User: The target is the FAD assembly factor SdhE from Gammaproteobacteria.

Target sequence: MSELSKLKWRCRRGMKELDIVFFRYLEQAYPSASVEEKALFETILEWQDMEIYGYLLARSTPTDAQVVKFFEKLRSLSV

Starting nanobody, numbered sequentially along the chain: QVQLQESGGGLVQAGGSLRLSCAASGSIPSGYPRTWYRQAPGKQREWVATMAPRGPTYYASSVEGRFTLSRDNAKNTVYLQMNSLKPEDTAVYYCNLLDSGGSYWGQGTQVTVSS

Backbone model:
């Protein structure tokens, strides 16, 4: 199984709001993301859905600047 | 609370090897990811390598093929094996653990590679 296929599997959270955003990220941003950003994404995928969703909606703010930038990127992606 | 302790730095000749350790203590799950950064004098902190959750490893292009991550889950420790060291690898190496609630940093360990 390719690394992209493994990521697609992990992006299927069962929460529609997250599924849409993660698949959009995989389609629009992931192919050109730096290796460092790809590694960060893998780390974030292990977090709980409610934490991810809170950061995505800016209901809470991460303390790590790379994480802040990552969620800003997620929110900026086109439909 | 999580505390990180780096060790294994030192002085080595170019072409040599060192193994850095990042031991984590406190209440963290086994297999939590760890990231190595480094900072040389007068330069910005640079990402070096990440051990992602559950296996994948990622490396900066400047170290790929020379540096290797491994872990000992029983000791909650991540290792950075640094081979074929170059003078440009001279830096303080920092271990970072990124949790959803925040990040934790070690104190750093000095690596000096003489020509």
């Amino acid at each position: 199984m390719s690394e992209l296929s493994k990521l697609k599997w992990r992006c299927r959270r069962g929460m529609k709001e997250l599924d849409i955003v993660f698949f959009r990220y995989l389609e629009q941003a992931y192919p050109s993301a730096s290796v460092e950003e790809k590694a960060l994404f893998e780390t974030i995928l292990e977090w709980q859905d409610m934490e991810i969703y809170g950061y995505l909606l800016a209901r809470s703010t991460p303390t790590d600047a790379q994480v802040v930038k990552f969620f800003e990127k997620l929110r900026s992606l086109s439909v | 609370q999580v505390q990180l302790q780096e060790s294994g730095g030192g002085l080595v000749q170019a072409g040599g090897s060192l193994r850095l350790s990042c031991a984590a203590s406190g209440s963290i799950p086994s297999g939590y990811p760890r990231t190595w950064y480094r900072q040389a004098p007068g330069k910005q902190r640079e990402w070096v390598a990440t051990m992602a959750p559950r296996g994948p490893t990622y490396y900066a292009s400047s170290v790929e093929g020379r540096f290797t991550l491994s872990r000992d889950n029983a000791k909650n420790t991540v290792y950075l094996q640094m081979n074929s060291l170059k003078p440009e690898d001279t830096a303080v190496y920092y271990c970072n653990l990124l949790d959803s609630g925040g990040s934790y940093w070690g104190q750093g360990t000095q690596v000096t590679v003489s020509s």

Model: None of these binders has been made or assayed, so all structures and binding effects are predictions.

User: What does A52S do in the binder's CDR2?

Model: Predicted affinity is essentially unchanged, and the starting design remains the running best. Serine rests against the target's E42 as alanine does, so the added hydroxyl brings no new contact.

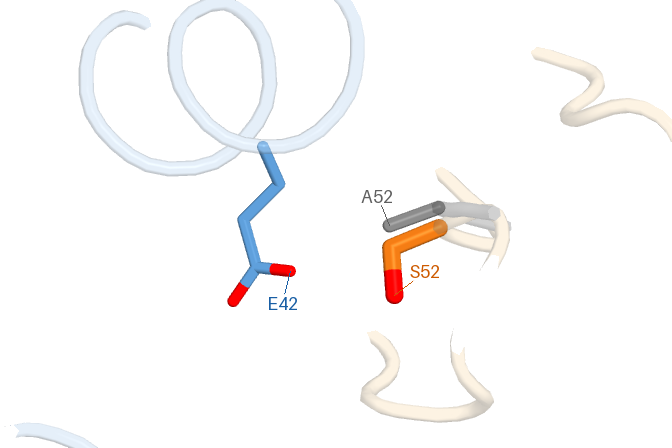
A52S beside the target's E42, with the old side chain gray, the new one orange and target residues blue. Each close-up shows one of several predicted models, with close polar atoms joined by dashes; the text goes by what most predictions agree on, which may be fewer bonds.

User: And P33V, in CDR1?

Model: This mutant is a poorer predicted binder and is dropped. Valine leans on the target's T43, which proline only grazes, and the binder's G31 backbone gains a hydrogen bond to the target's W47. However, the binder's L98 loses its packing against that tryptophan, which may outweigh the gains.

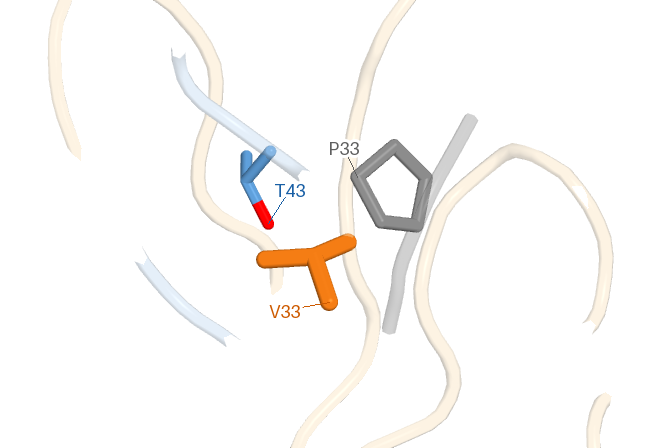
P33V with the target's T43.

User: What about L98F, in CDR3?

Model: The swap is predicted to be severely damaging, so leucine stays. It nestles against the target's W47, D64 and V67, whereas the phenylalanine mutant cannot be placed reliably on the target. The ring may be too bulky for the site.

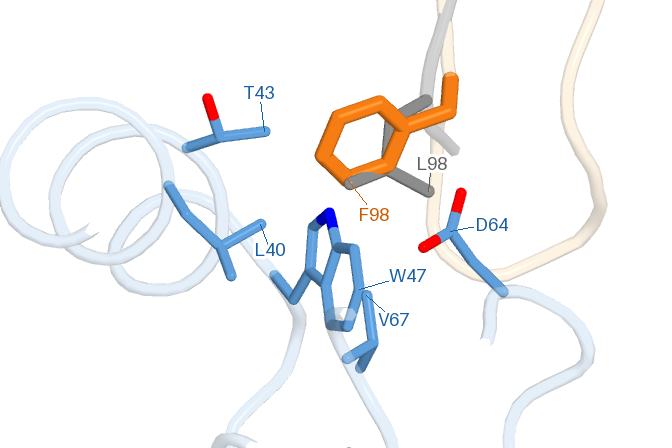
L98F among the target's L40, T43, W47, D64 and V67.

User: How does Y59F fare in CDR2?

Model: It is predicted to be tolerated, with no gain to keep. Either ring only brushes the target's V35, so the hydroxyl seems to contribute little.

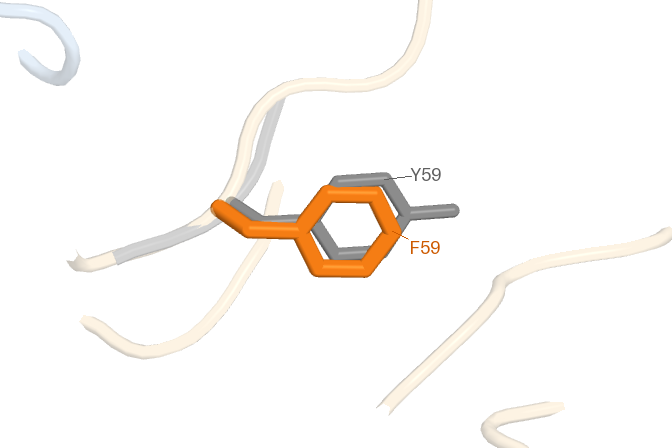
Y59F, with no target residue near enough to be drawn.

User: What happens with P56R+G102N?

Model: Predicted affinity is higher, and this mutant becomes the running best. In CDR2, P56 hardly reaches the target's E42, while arginine lies against E42 and E3 and forms a salt bridge with E3. In CDR3, asparagine turns glycine's faint contact with the target's T63 into a hydrogen bond.

The binder's G101 also gains backbone hydrogen bonds with the target's T63 and D64, though its S100 stops packing against the target's W47. Both swaps add plausible polar contacts, so neither can take sole credit.

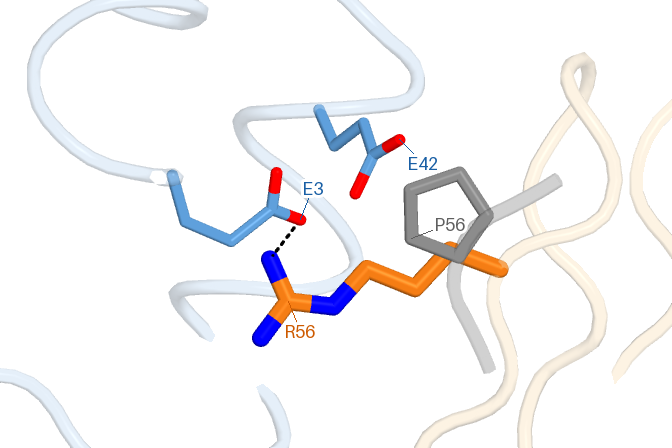
P56R with the target's E3 and E42.

User: And L98Q+N102S on top of that?

Model: The pair is inferior by the score and is discarded. Glutamine only skims the target's L40, T43, W47, D64 and V67, giving up leucine's close packing. The shorter serine loses asparagine's hydrogen bond to T63. Either loss could be responsible.

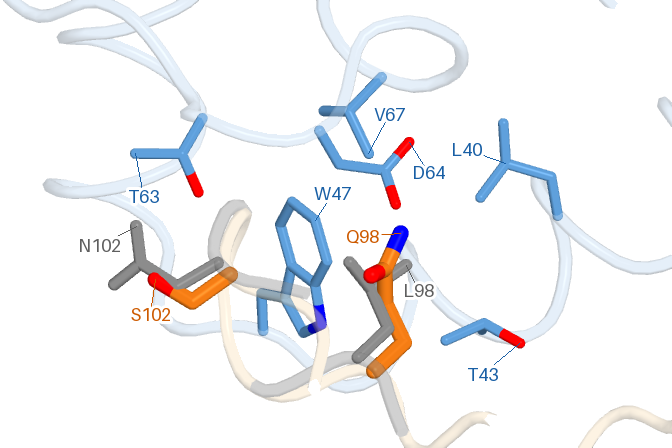
L98Q+N102S with the target's L40, T43, W47, T63, D64 and V67.

User: What does A52Q+L98V give?

Model: Predicted affinity is far lower, so the running best stands. Glutamine keeps alanine's contact with the target's E42 and adds hydrogen bonds to T43 and the A39 backbone. Yet the binder's P53 loses its packing with the target's T43, and its R56 with E42. Valine still meets the target's W47 and D64 but falls short of V67. New hydrogen bonds do not guarantee a better design.

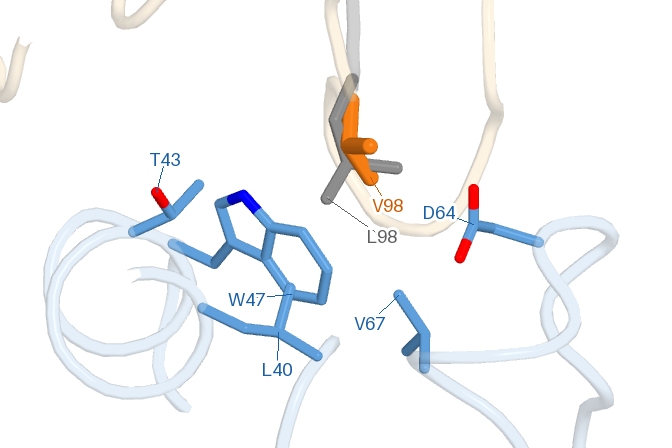
L98V from the double mutant, with the target's L40, T43, W47, D64 and V67.

User: What about Y58N, in CDR2?

Model: This mutant is much less likely to bind, by the model, and is rejected. Tyrosine spans the target's V35, K38, A39 and E42 along a helix and hydrogen-bonds to E42. Asparagine retains only V35 and A39, and the binder's A52 loses E42 as well. The site appears to need the ring's breadth and reach.

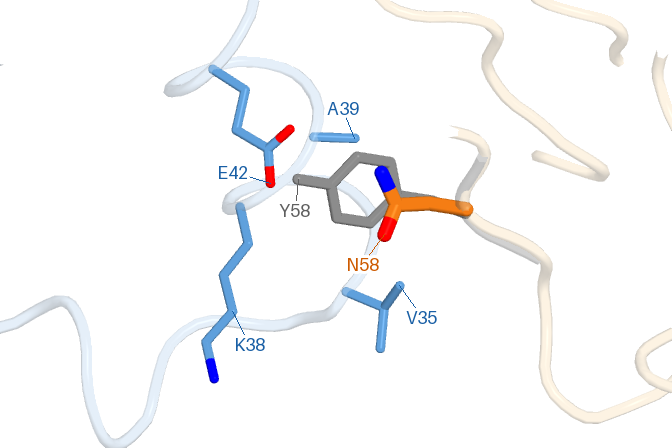
Y58N beside the target's V35, K38, A39 and E42.

User: And L98V alone?

Model: It scores about level with the running best, which keeps leucine. Valine again holds the target's W47 and D64 without V67, so that last contact seems dispensable. This suggests that the earlier double mutant suffers from A52Q, or from the combination, perhaps because glutamine crowds its neighbors.

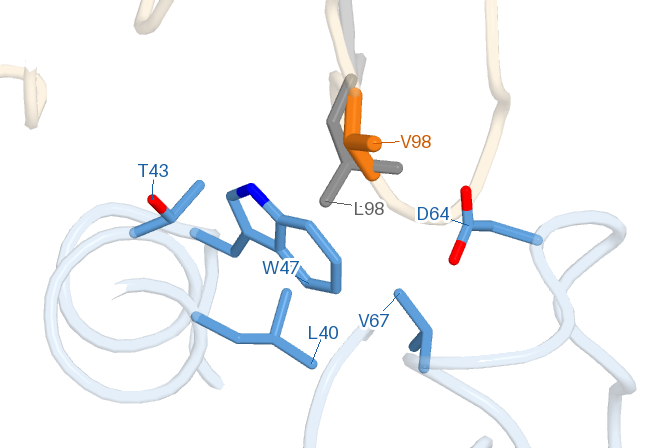
L98V alone, with the target's L40, T43, W47, D64 and V67.

User: How does G101T do in CDR3?

Model: The swap is predicted to be advantageous, giving a new running best. Threonine keeps a backbone hydrogen bond to the target's T63 but gives up glycine's backbone-to-backbone bonds with T63 and D64. Meanwhile, the binder's S100 regains its packing against the target's W47. Replacing flexible glycine may steady the loop, though the contacts alone do not settle the cause.

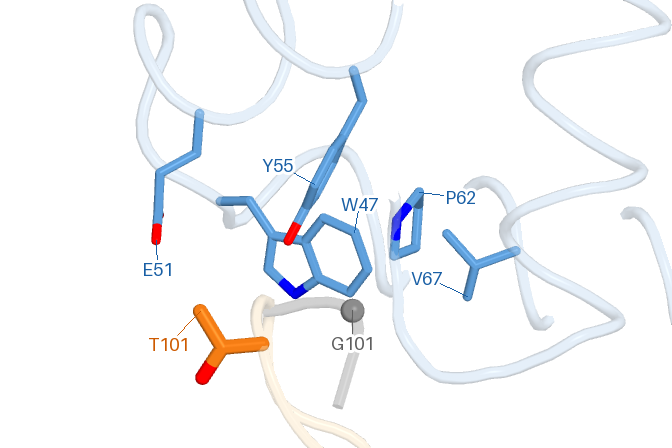
G101T with the target's W47, E51, Y55, P62 and V67.

User: What comes of Y59M+L98S?

Model: The result is a poorer predicted binder, and neither swap is kept. Methionine, like tyrosine, is only marginally in contact with the target's V35. Serine gives up leucine's packing against W47, D64 and V67, merely grazing D64, and the binder's S103 loses its hydrogen bond and packing with D64. The losses point toward L98S, though it is not isolated here.

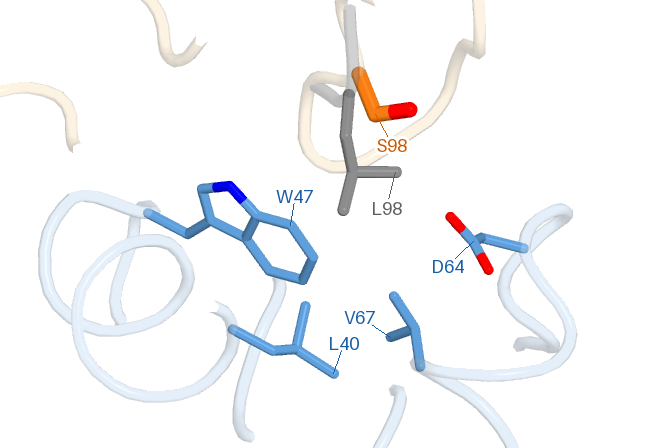
L98S with the target's L40, W47, D64 and V67.

User: What does A52S do on the current running best?

Model: This time predicted affinity is lower, so alanine stays. Serine keeps the packing against the target's E42 and even adds a hydrogen bond to it, so the contacts do not explain the decline. A swap that is neutral in one background can be costly in another.

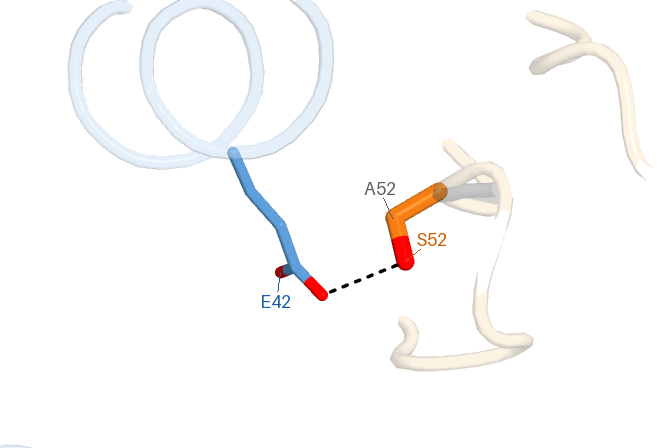
A52S in this background, beside the target's E42.

User: And T101R?

Model: It is predicted to be tolerated, and threonine remains. Arginine preserves the backbone hydrogen bond to the target's T63 and adds a salt bridge with E51. The cost of ordering a long side chain and stripping water from the charges may cancel that gain.

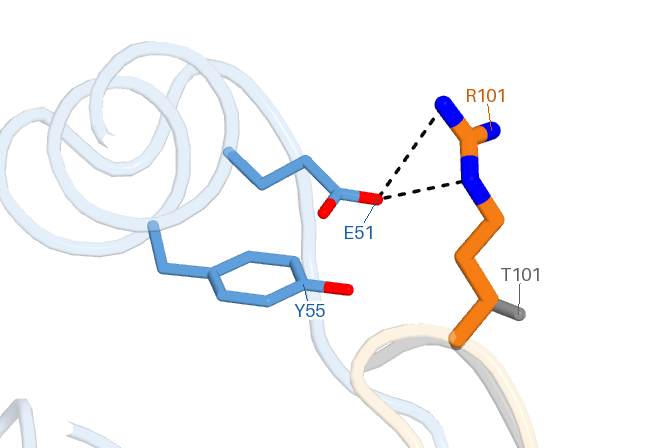
T101R with the target's E51 and Y55.

User: What about R54Y, in CDR2?

Model: Predicted affinity hardly moves, so the swap is not adopted. Arginine forms a salt bridge with the target's E46 but also lies against the like-charged R10. Tyrosine keeps the R10 packing while shedding both the repulsion and the E46 contact.

Elsewhere, the binder's Y32 gains a hydrogen bond to the target's W47, its R56 gains a salt bridge with E42, and its P53 loses contact with T43. These changes seem to balance out.

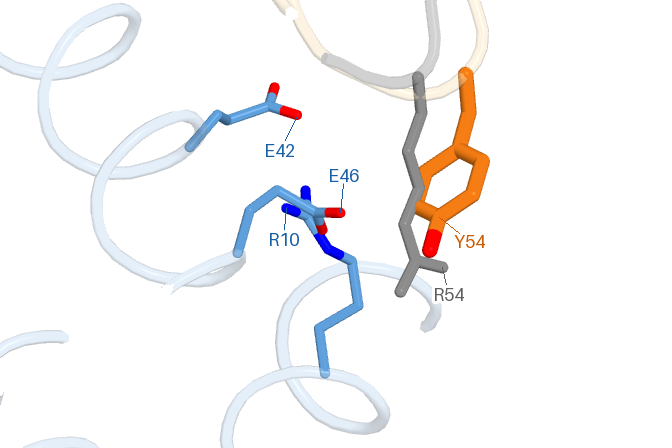
R54Y with the target's R10, E42 and E46.

User: How does L98P fare?

Model: By the score it is inferior, and it is set aside. Proline makes only glancing contact with the target's T43 and W47, in place of leucine's snug fit against W47, D64 and V67. Being nonpolar is apparently not enough without a suitable shape.

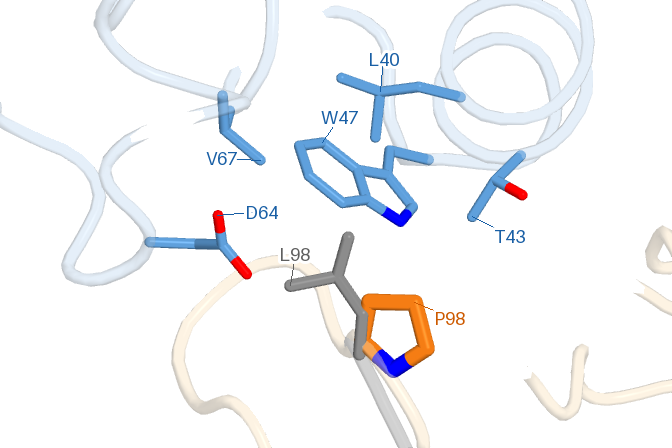
L98P among the target's L40, T43, W47, D64 and V67.

User: And T50S+D99E?

Model: The mutant is about as likely to bind, by the model, leaving the running best unchanged. In CDR2, losing threonine's methyl group loosens the contact with the target's A39. In CDR3, either acidic side chain only brushes the target's W47. Neither contact looks decisive.

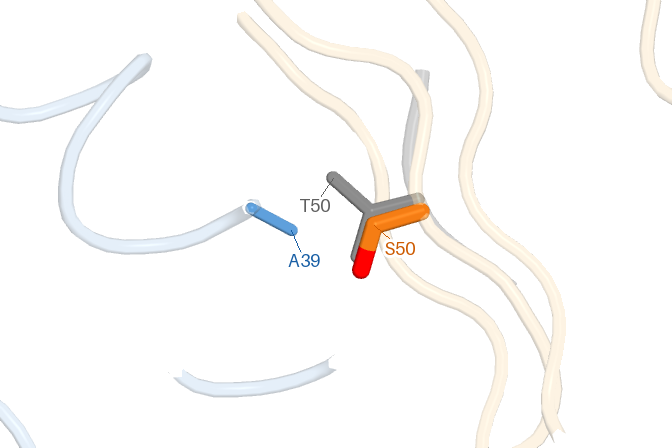
T50S with the target's A39.

User: What does P53S do in CDR2?

Model: It makes a better predicted binder, which takes over as the running best. Proline sits against the target's T43 and E46, while serine gives up T43 and hydrogen-bonds to E46. The binder's Y32 and P33 now also press against E46, and Y32 hydrogen-bonds to the target's W47.

In exchange, the binder's R54 loses its packing and salt bridge with E46, and its R56 loses contact with E42. A small hydrogen-bond donor seems to suit this glutamate and may let CDR1 settle closer.

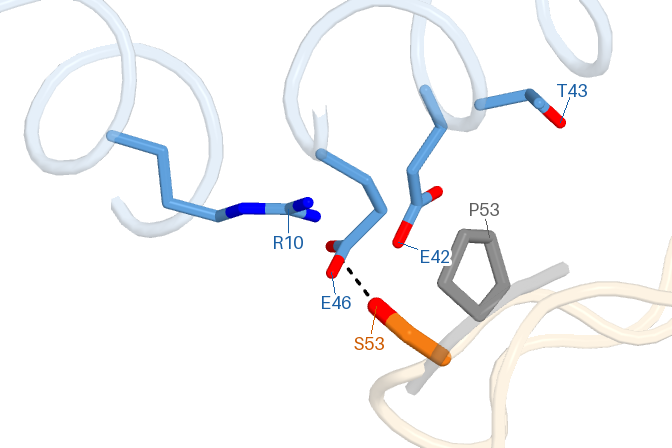
P53S with the target's R10, E42, T43 and E46.

User: And S100H, in CDR3?

Model: Predicted affinity is much lower, so serine is retained. Histidine makes the same contacts: packing against the target's W47 and E51, a hydrogen bond to E51 and a backbone hydrogen bond to Y55. But the binder's Y32 and P33 lose E46, and Y32 loses its hydrogen bond to the target's W47, even as R54 recovers its E46 salt bridge. The larger ring may be displacing CDR1.

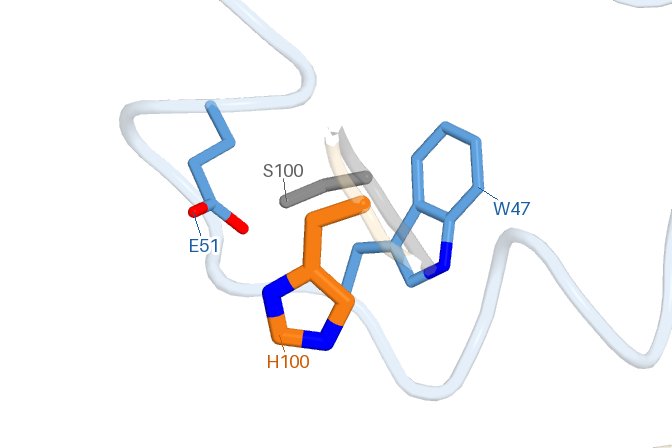
S100H with the target's W47 and E51.

User: Which design is best overall, and what does this target want?

Model: The best carries P53S+P56R+G101T+G102N. It is a far better predicted binder than the start, with a confidently modelled interface.

Final sequence: QVQLQESGGGLVQAGGSLRLSCAASGSIPSGYPRTWYRQAPGKQREWVATMASRGRTYYASSVEGRFTLSRDNAKNTVYLQMNSLKPEDTAVYYCNLLDSTNSYWGQGTQVTVSS

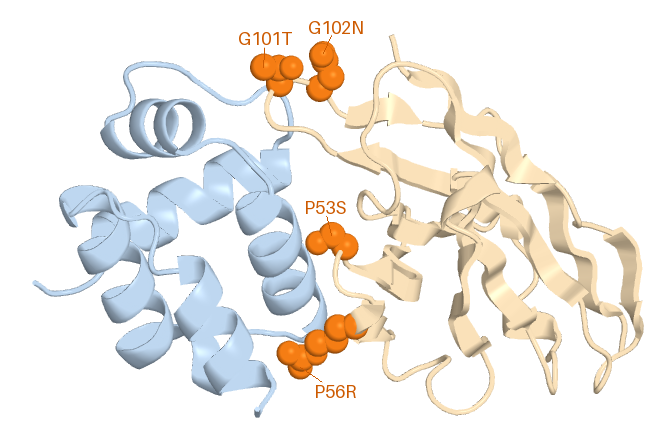
The final complex, with the target pale blue, the binder pale orange and side chains that differ from the start as orange spheres.

The predictions favor a large aromatic side chain at binder position 58, where tyrosine lies along the target's V35 to E42, and a branched aliphatic one at 98 against the target's W47 and D64. They favor small residues nearby: alanine at 52, serine at 53 bonding to the target's E46, and serine at 100 bonding to its E51. Threonine or arginine suits 101, and R56 and N102 are favored as a pair.

In CDR1, the binder's Y32 and P33 cover the target's E46. Its framework Y37 and W47, never varied, meet the target's Q66 and V35/E36 respectively.

The predictions argue against extra bulk at binder positions 52, 98 and 100, polar residues or proline at 98, valine at 33 and shortening Y58. They also disfavor adding a hydrogen bond or salt bridge at the expense of the surrounding packing.